# Side-chain substitutions in a nanobody against a putative acetyltransferase

The target was a putative acetyltransferase from Bacillales.

Target sequence: MKLEIFQPTIEQKHVFQNLMELYQYDFSEFESEDVDENGLFGYKYLDYYWTIPTHFPFLIKVDGNLAGFALVREIASEDSSCSSYLKICEFFIMKKYRKEGIGKQAAFHIFDLFQGVWEVAELETNLPAQKFWRKTISEYTNNEFVEIQRDHWPGPIQRFVTTESLPIQSLALLP

Starting nanobody, numbered sequentially along the chain: DVQLVESGGGLVQPGGSLRLSCAASESIFSGKRMAWYRQGPGEQRELVAVILSSGLTNYADSVKGRFTISRDNAKNMVYLLMSNLRPEDTAVYYCNRLDGDPWGQGTQVTVSS

This is the structural model for those sequences.
């Protein structure tokens, strides 16, 4: 199995839009959203991931096939102990690939791309996502994470730190 | 203490190219997401490009396809290659870590016919 994670090109924006529709449909059991007059859910903030440098879109492929996406943001922190944190805003794996640890491996790859403080938040009602993220983050950090609460977010938040962002090929060159 | 030194600015004609350089102290640079910002006359400083320590990059829409950010981790250097320059690119350019403070002097880029 070959897992690939990469930033979409301008020409791939429409691919991202189509996958976003599948994600929004899949996510609709946790939110009460209606399609527009063209039958599309859309995503209000999608264009920001093509125009704002702190908004990072990723496409995910498995064995050369489109398998999902992730949206990552750097968010300014009001906490005096750090100036910003990283957030996974959206994470989607096609139903076909929701097995054999593919989602976990994709998440690990994304965490490896950034050095800093992460916060991953789940909807209070989305128990499968809560289980997935707790397990994935526990494995990634060897249990070095905390759960926090924020006044404006009713669900759990996992907070942890990544301290290295070296490519795998750079690690292979070490004695 | 903390040092940021931008260089490579100048006067160019529309369609021209420039390469900006930024020397950063290790405390600012090492392991950090680095960025170029710019500030035009009477404007707020805007984020132009970001580069992660892994080498991944991202750009503001106004410069995408024309500017290239790069870094040399061994030398604590960040670069901005600007091509197909336009009058609206005229600004003082600053480098820093993302959300960093304090700032360097910047380097002036003027695009004028």
């Amino acid at each position: 199995m070959k897992l690939e994670i990469f930033q979409p090109t301008i020409e791939q924006k429409h691919v991202f839009q189509n996958l976003m529709e599948l994600y929004q449909y899949d996510f609709s059991e946790f939110e009460s959203e209606d399609v527009d007059e063209n039958g599309l859910f859309g995503y209000k903030y999608l264009d920001y991931y093509w125009t704002i440098p702190t908004h990072f879109p990723f496409l995910i492929k498995v064995d050369g096939n489109l398998a999902g996406f992730a949206l990552v943001r750097e968010i300014a922190s009001e906490d005096s102990s750090c100036s910003s944190y990283l957030k996974i805003c959206e994470f989607f794996i096609m139903k076909k690939y929701r097995k054999e640890g593919i989602g976990k491996q994709a998440a690990f790859h994304i965490f490896d791309l950034f050095q800093g403080v992460w916060e991953v938040a789940e909807l209070e009602t989305n128990l499968p996502a809560q289980k997935f993220w707790r397990k994935t983050i526990s494995e990634y950090t060897n249990n070095e994470f905390v759960e926090i609460q924020r006044d404006h977010w009713p669900g759990p938040i996992q907070r942890f730190v990544t301290t290295e962002s070296l490519p795998i090929q750079s690690l292979a060159l070490l004695p | 203490d903390v040092q940021l030194v931008e260089s490579g600015g100048g006067l160019v004609q529309p369609g021209g190219s420039l390469r900006l350089s930024c020397a950063a102290s290790e405390s600012i640079f090492s392991g950090k997401r680095m960025a170029w910002y710019r500030q035009g006359p009477g404007e707020q400083r805007e984020l132009v490009a970001v580069i992660l320590s892994s080498g991944l990059t991202n750009y503001a829409d106004s410069v995408k396809g024309r500017f290239t950010i790069s870094r040399d981790n061994a030398k604590n250097m960040v670069y901005l290659l600007m091509s197909n320059l336009r009058p609206e690119d005229t600004a003082v350019y600053y480098c820093n870590r993302l959300d960093g403070d304090p700032w360097g002097q910047g380097t002036q880029v003027t695009v004028s016919s």

All structures and binding outcomes were computed predictions rather than measurements.

## Candidate 1: threonine at 54 and 56, histidine at 98

With threonine in place of both Ser54 and Leu56, and histidine in place of Leu98, the binder was predicted to bind less strongly. In CDR2, Leu56 had rested against target Gln7, Phe58 and Leu113, while Ser54 only grazed the surface. In CDR3, Leu98 had met target Thr54 and Glu74. The variant could not be placed reliably, and no single substitution could be blamed. The starting sequence remained the working design.

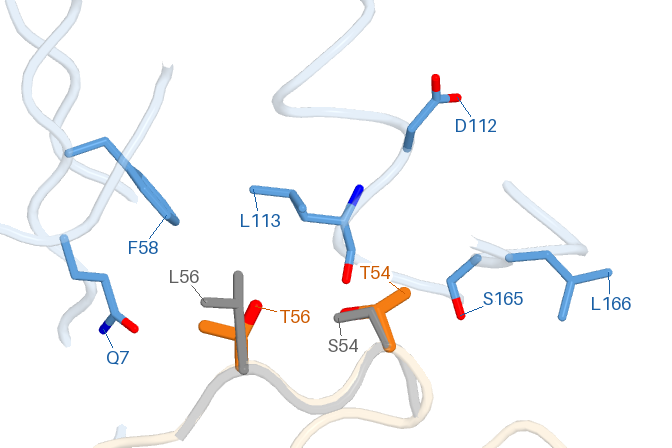
Threonine in place of binder Leu56 and Ser54, overlaid on the earlier pose near target Gln7, Phe58 and Leu113, with old side chains gray, new ones orange and target residues blue. These views use one predicted model apiece and draw its polar contacts as dashes; a bond that most other predictions lack is treated as absent in the text.

## Candidate 2: phenylalanine at 32, methionine at 33, asparagine at 98

Binding was examined with phenylalanine in place of Lys32, methionine in place of Arg33 and asparagine in place of Leu98, and the result was a predicted loss. Arg33, in CDR1, had formed a salt bridge with target Glu74, touched Leu86 and hydrogen-bonded to the Gln115 backbone. Methionine cannot replicate those polar contacts, but with three changes and no dependable structure, the cause stayed open.

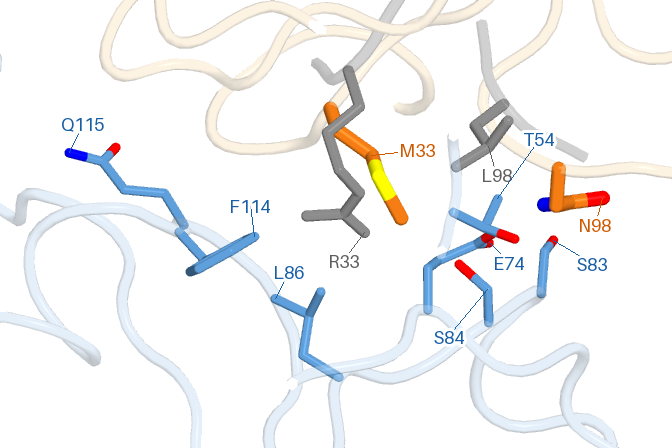
Methionine in place of binder Arg33 and asparagine in place of Leu98, near target Thr54, Glu74 and Gln115.

## Candidate 3: glutamine at 32, lysine at 99

Against the working design, glutamine in place of Lys32 with lysine in place of Asp99 came out worse in the prediction. Binder Asp99 had sat close to the similarly charged target Glu74, so a positive side chain might have seemed attractive. No credible complex emerged, however, and the original contacts did not explain the loss.

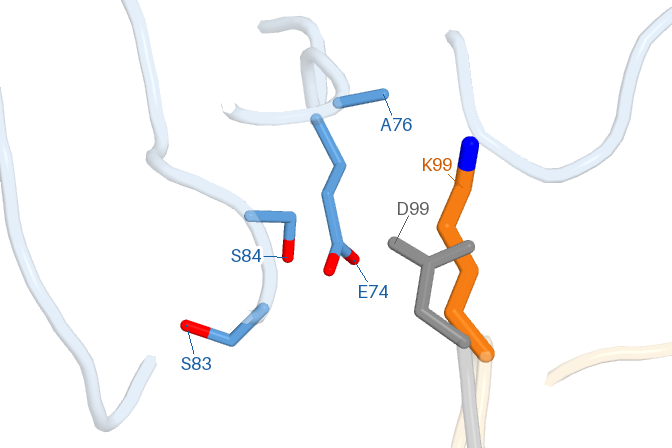
Lysine in place of binder Asp99, near target Glu74, Ala76, Ser83 and Ser84.

## Candidate 4: tyrosine at 32

In this binder, tyrosine in place of Lys32 reduced predicted binding. The CDR1 lysine had only brushed target Gln115, and the variant's position was uncertain, leaving no clear explanation. Evidently a residue with little direct contact was not necessarily free to change.

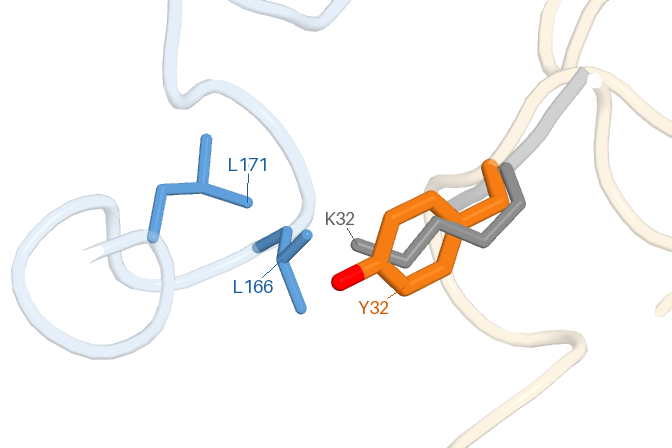
Tyrosine in place of binder Lys32, with target Leu166 and Leu171.

## Candidate 5: serine at 33, tyrosine at 54

Given serine in place of Arg33 and tyrosine in place of Ser54, the nanobody was expected to bind less strongly. Serine was probably too short to cover the surface that arginine had reached around target Glu74 and Leu86, while tyrosine may have crowded target Leu113. Without a trustworthy complex, both ideas remained inferences.

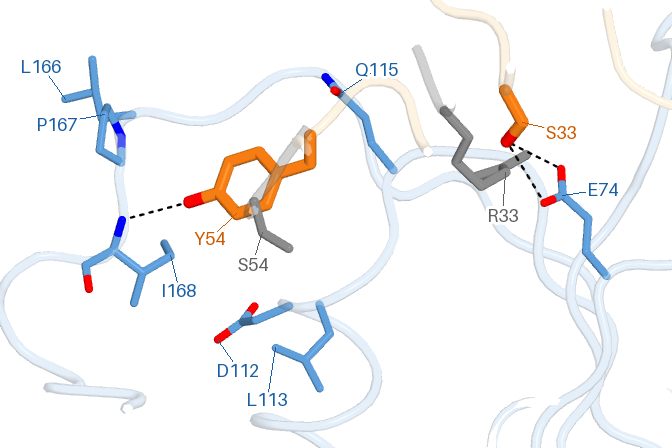
Serine in place of binder Arg33 and tyrosine in place of Ser54, near target Glu74, Leu113 and Gln115.

## Candidate 6: histidine at 98

Histidine in place of Leu98 was examined alone, and the computed result was a loss relative to the working design. No firm binding geometry was found. A flat, polar ring may have been a poor replacement for the aliphatic surface leucine offered target Thr54 and Glu74. This substitution could therefore have contributed to the loss in candidate 1.

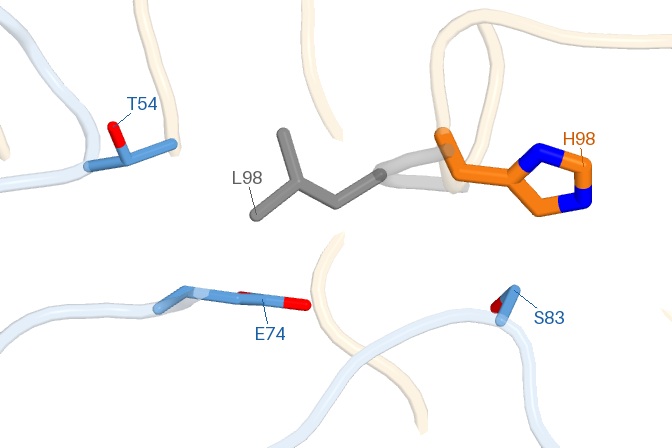
Histidine in place of binder Leu98, overlaid on the earlier pose beside target Thr54, Glu74 and Ser83.

## Candidate 7: methionine at 33, phenylalanine at 59, valine at 98

Compared with the working design, methionine in place of Arg33, phenylalanine in place of Tyr59 and valine in place of Leu98 gave better predicted binding. Met33 gave up the salt bridge and lay against target Phe56, Glu74 and Phe114, suggesting that a flexible, nonpolar chain suited this aromatic patch. Val98 kept contact with target Glu74 but not Thr54, and Phe59 stayed as peripheral as the tyrosine had been.

Elsewhere, binder Val50 reached target Phe56, and binder Ser54 gained a hydrogen bond to the target's Leu113 backbone. Met33 had also appeared in the losing candidate 2, so the credit belonged to the combination. All three substitutions were carried forward.

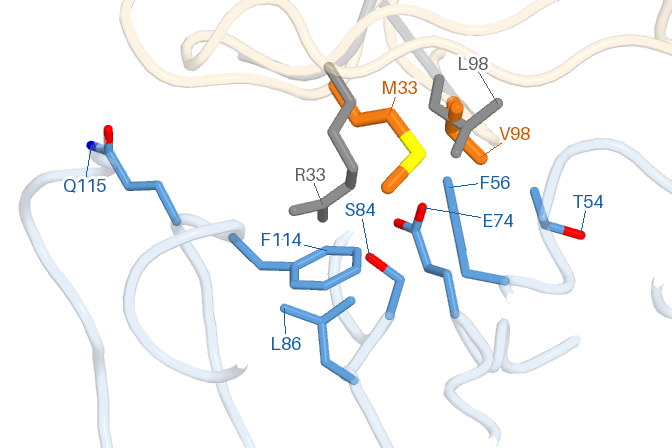
Methionine in place of binder Arg33 and valine in place of Leu98, near target Phe56, Glu74 and Phe114.

## Candidate 8: phenylalanine at 33

Phenylalanine in place of Met33 sharply reduced predicted binding. Methionine had fitted against target Phe56, Glu74 and Phe114, whereas the variant had no reliable placement. Hydrophobicity alone seemed insufficient: a broad, rigid ring may not have fitted where a flexible chain could.

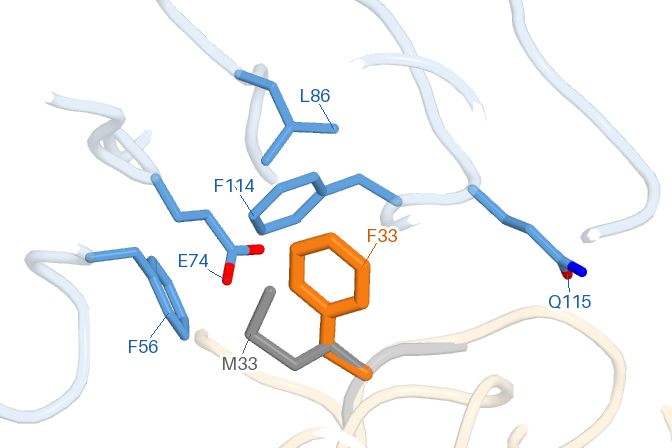
Phenylalanine in place of binder Met33, beside target Phe56, Glu74 and Phe114.

## Candidate 9: leucine at 33, phenylalanine at 58

With leucine in place of Met33 and phenylalanine in place of Asn58, the binder was predicted to bind far less strongly. Asn58, in CDR2, had hydrogen-bonded to the backbone of target Pro53 and His55 while touching Pro53 and Phe56. A phenylalanine side chain cannot make those bonds, a plausible cost, although the complex was uncertain and leucine's share was unknown.

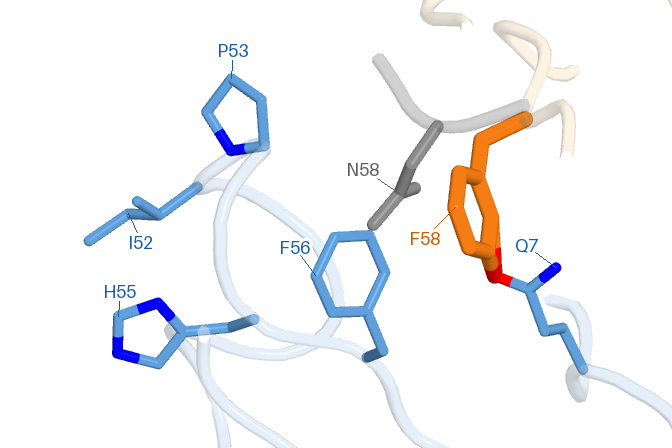
Phenylalanine in place of binder Asn58, near target Pro53, His55 and Phe56.

## Candidate 10: proline at 52

Binding was assessed with proline in place of Leu52, and the result was a large predicted loss. The leucine had leaned on target Phe56 and Phe114, and no convincing arrangement replaced that one. Proline restricts the backbone and lacks an amide hydrogen, so it may have distorted CDR2.

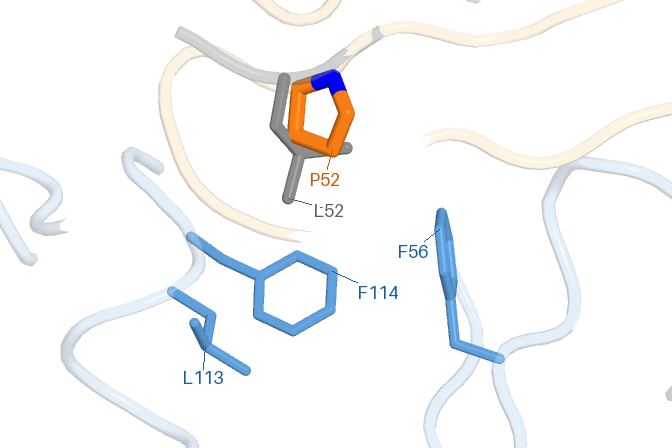
Proline in place of binder Leu52, overlaid on the earlier pose near target Phe56, Leu113 and Phe114.

## Candidate 11: alanine at 54

Set against the working design, alanine in place of Ser54 was computed to be far worse. It removed the hydroxyl that had bonded to the backbone of target Leu113, and the binder could no longer be positioned with confidence. So large an effect from so small a change suggested that this hydrogen bond helped seat the loop.

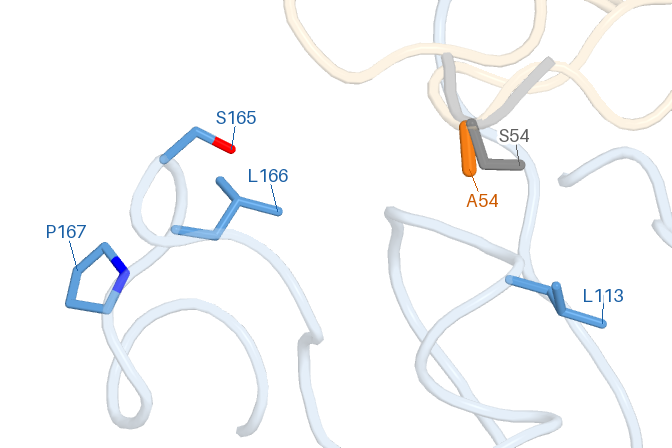
Alanine in place of binder Ser54, near target Leu113, Ser165 and Pro167.

## Candidate 12: glutamate at 31, isoleucine at 52, asparagine at 54

Together, glutamate in place of Gly31, isoleucine in place of Leu52 and asparagine in place of Ser54 greatly reduced modelled binding. Gly31 had scarcely met target Gln115. Isoleucine changed the branching beside target Phe56 and Phe114, and asparagine may have had unsuitable geometry for serine's bond to target Leu113. The structure was too uncertain to distinguish these possibilities.

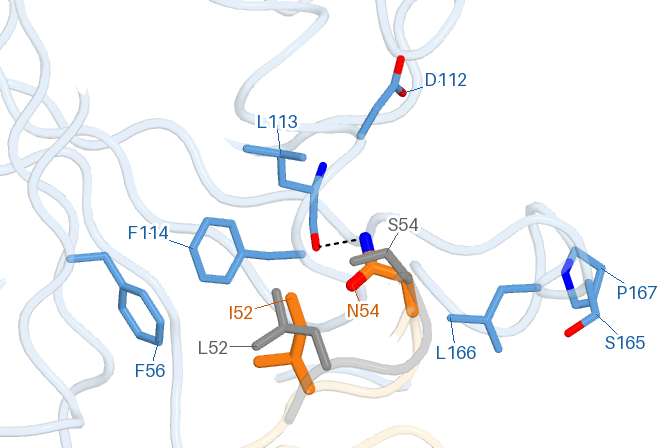
Asparagine in place of binder Ser54 and isoleucine in place of Leu52, near target Phe56, Leu113 and Phe114.

## Candidate 13: isoleucine at 56, leucine at 98

Carrying isoleucine in place of Leu56 and leucine in place of Val98, the nanobody was expected to bind much less strongly. Binder Leu56 had contacted target Gln7, Phe56 and Phe58, and binder Val98 had contacted target Glu74. The new contacts could not be established. Both substitutions preserved hydrophobicity, which pointed to shape mattering at one or both sites.

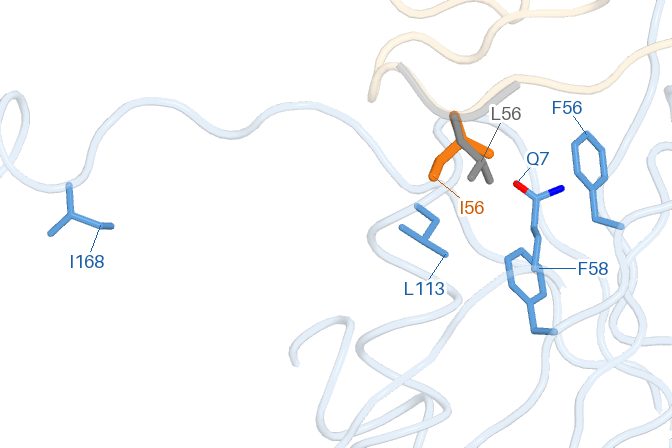
Isoleucine in place of binder Leu56, beside target Gln7, Phe56 and Phe58.

## Candidate 14: threonine at 54

Threonine in place of Ser54 was examined alone, and the result was a predicted gain over the working design. Threonine kept the hydrogen bond to the backbone of target Leu113 and also nestled against that residue. Its extra methyl group apparently added packing without sacrificing the hydroxyl. Although part of a losing combination in candidate 1, it helped in this background and was retained.

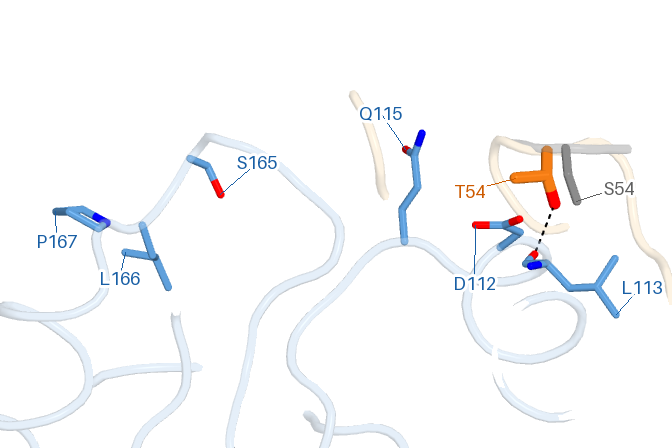
Threonine in place of binder Ser54, near target Asp112, Leu113 and Gln115.

## Candidate 15: methionine at 54, leucine at 59

Relative to the working design, methionine in place of Thr54 with leucine in place of Phe59 was predicted to be far worse. Binder Phe59 had only skimmed target Thr51 and Pro53, whereas binder Thr54 had supplied the hydrogen bond to target Leu113. Losing the hydroxyl was thus the likelier cause, though neither change was isolated and the complex was poorly defined.

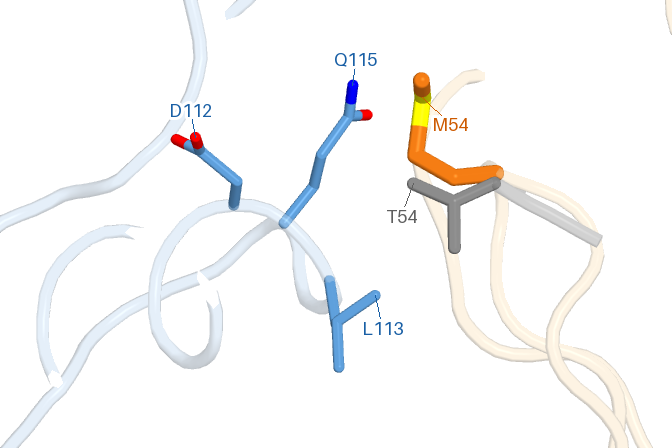
Methionine in place of binder Thr54, near target Asp112, Leu113 and Gln115.

## Candidate 16: glycine at 53, tyrosine at 99

In this binder, glycine in place of Ser53 with tyrosine in place of Asp99 greatly boosted predicted binding. Asp99 had made only glancing contact with target Glu74, Ser83 and Ser84. Tyr99 spread across target Glu74, Ile75, Ala76 and Ser84 and hydrogen-bonded to the Glu74 backbone. A neutral ring plausibly suited this strand surface better than a short acid beside another acid.

Gly53 gave up serine's hydrogen bond to target Gln115, and binder Leu56 lost contact with target Phe114. The contacts pointed toward tyrosine, but neither substitution was tried alone. Both entered the working design.

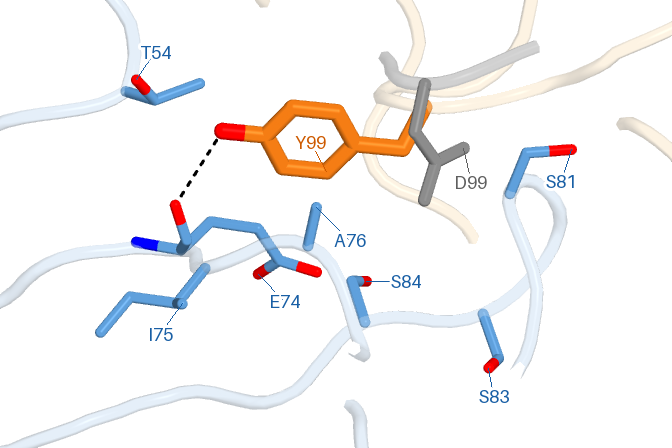
Tyrosine in place of binder Asp99, beside target Glu74, Ile75, Ala76 and Ser84.

## Candidate 17: alanine at 52

With alanine in place of Leu52, the binder was predicted to bind more strongly. Alanine lost leucine's contact with target Phe56 but still touched Phe114, which binder Thr54 and Leu56 now reached as well. Binder Val98 regained packing against target Glu74, while binder Leu56 lost its contact with target Gln7. The smaller side chain may have let its neighbors settle closer to the aromatic patch. Ala52 was kept.

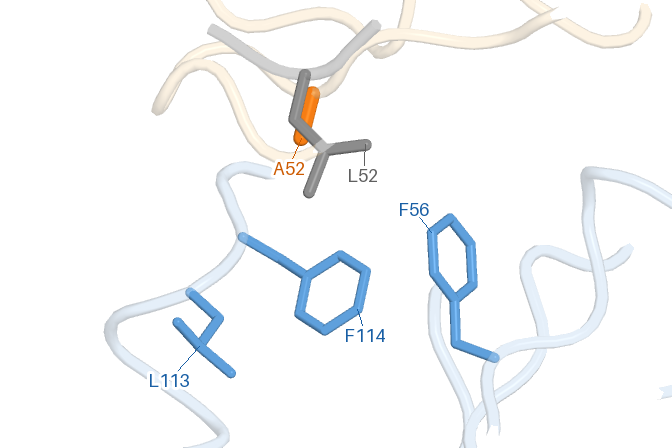
Alanine in place of binder Leu52, near target Phe56, Leu113 and Phe114.

## Candidate 18: glycine at 54

Binding was examined with glycine in place of Thr54, and the computed result was a loss. Threonine's hydrogen bond to target Leu113 and its packing against Leu113, Phe114 and Gln115 gave way to a faint touch on Gln115. Binder Ala52 also parted from target Phe114. This again suggested that a small hydroxyl-bearing residue steadied CDR2, and threonine stayed.

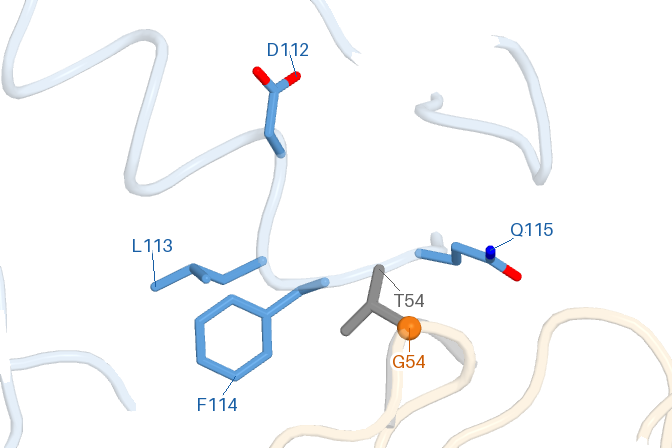
Glycine in place of binder Thr54, near target Leu113, Phe114 and Gln115.

## The final design

Candidate 17 was the best overall, with far better predicted binding than the starting nanobody. It carried Met33, Ala52, Gly53, Thr54, Phe59, Val98 and Tyr99.

Final sequence: DVQLVESGGGLVQPGGSLRLSCAASESIFSGKMMAWYRQGPGEQRELVAVIAGTGLTNFADSVKGRFTISRDNAKNMVYLLMSNLRPEDTAVYYCNRVYGDPWGQGTQVTVSS

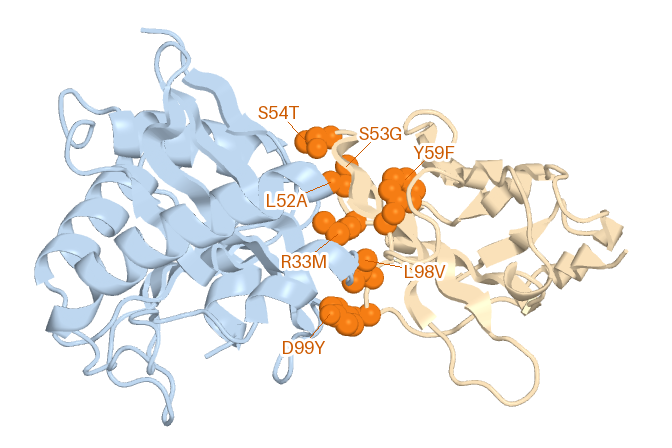
The whole final complex, with the target pale blue, the binder pale orange and side chains that differ from the start as orange spheres.

## What this target wanted from a binder

The predictions favored well-fitted nonpolar side chains over target Phe56, Phe58 and Phe114. The binder supplied a flexible methionine at 33, valine at 50, a small alanine at 52 and leucine at 56. Around target Glu74, they favored a compact valine at binder position 98 and a tyrosine at 99, although each arrived with other substitutions.

Hydrogen bonds to the target backbone framed this packing. Binder position 54 did best with a small hydroxyl-bearing residue, threonine above serine, directed at target Leu113. The unchanged binder Asn58, Asp61 and Lys64 bonded to the backbone between target Trp50 and His55. Binder Leu47 and Ala60 also covered target Pro53, while binder Thr57 and Arg97 bonded to target Gln7 and Ser83, respectively.

As single substitutions in the binder, the predictions disfavored tyrosine at 32, phenylalanine at 33, proline at 52, alanine or glycine at 54, and histidine at 98. Replacing Leu56 or Asn58, or placing lysine at 99, lost only in combinations, so those warnings were less certain. Overall, the predictions favored matching shape and preserving bonds to the target backbone over simply adding hydrophobic bulk or opposite charge.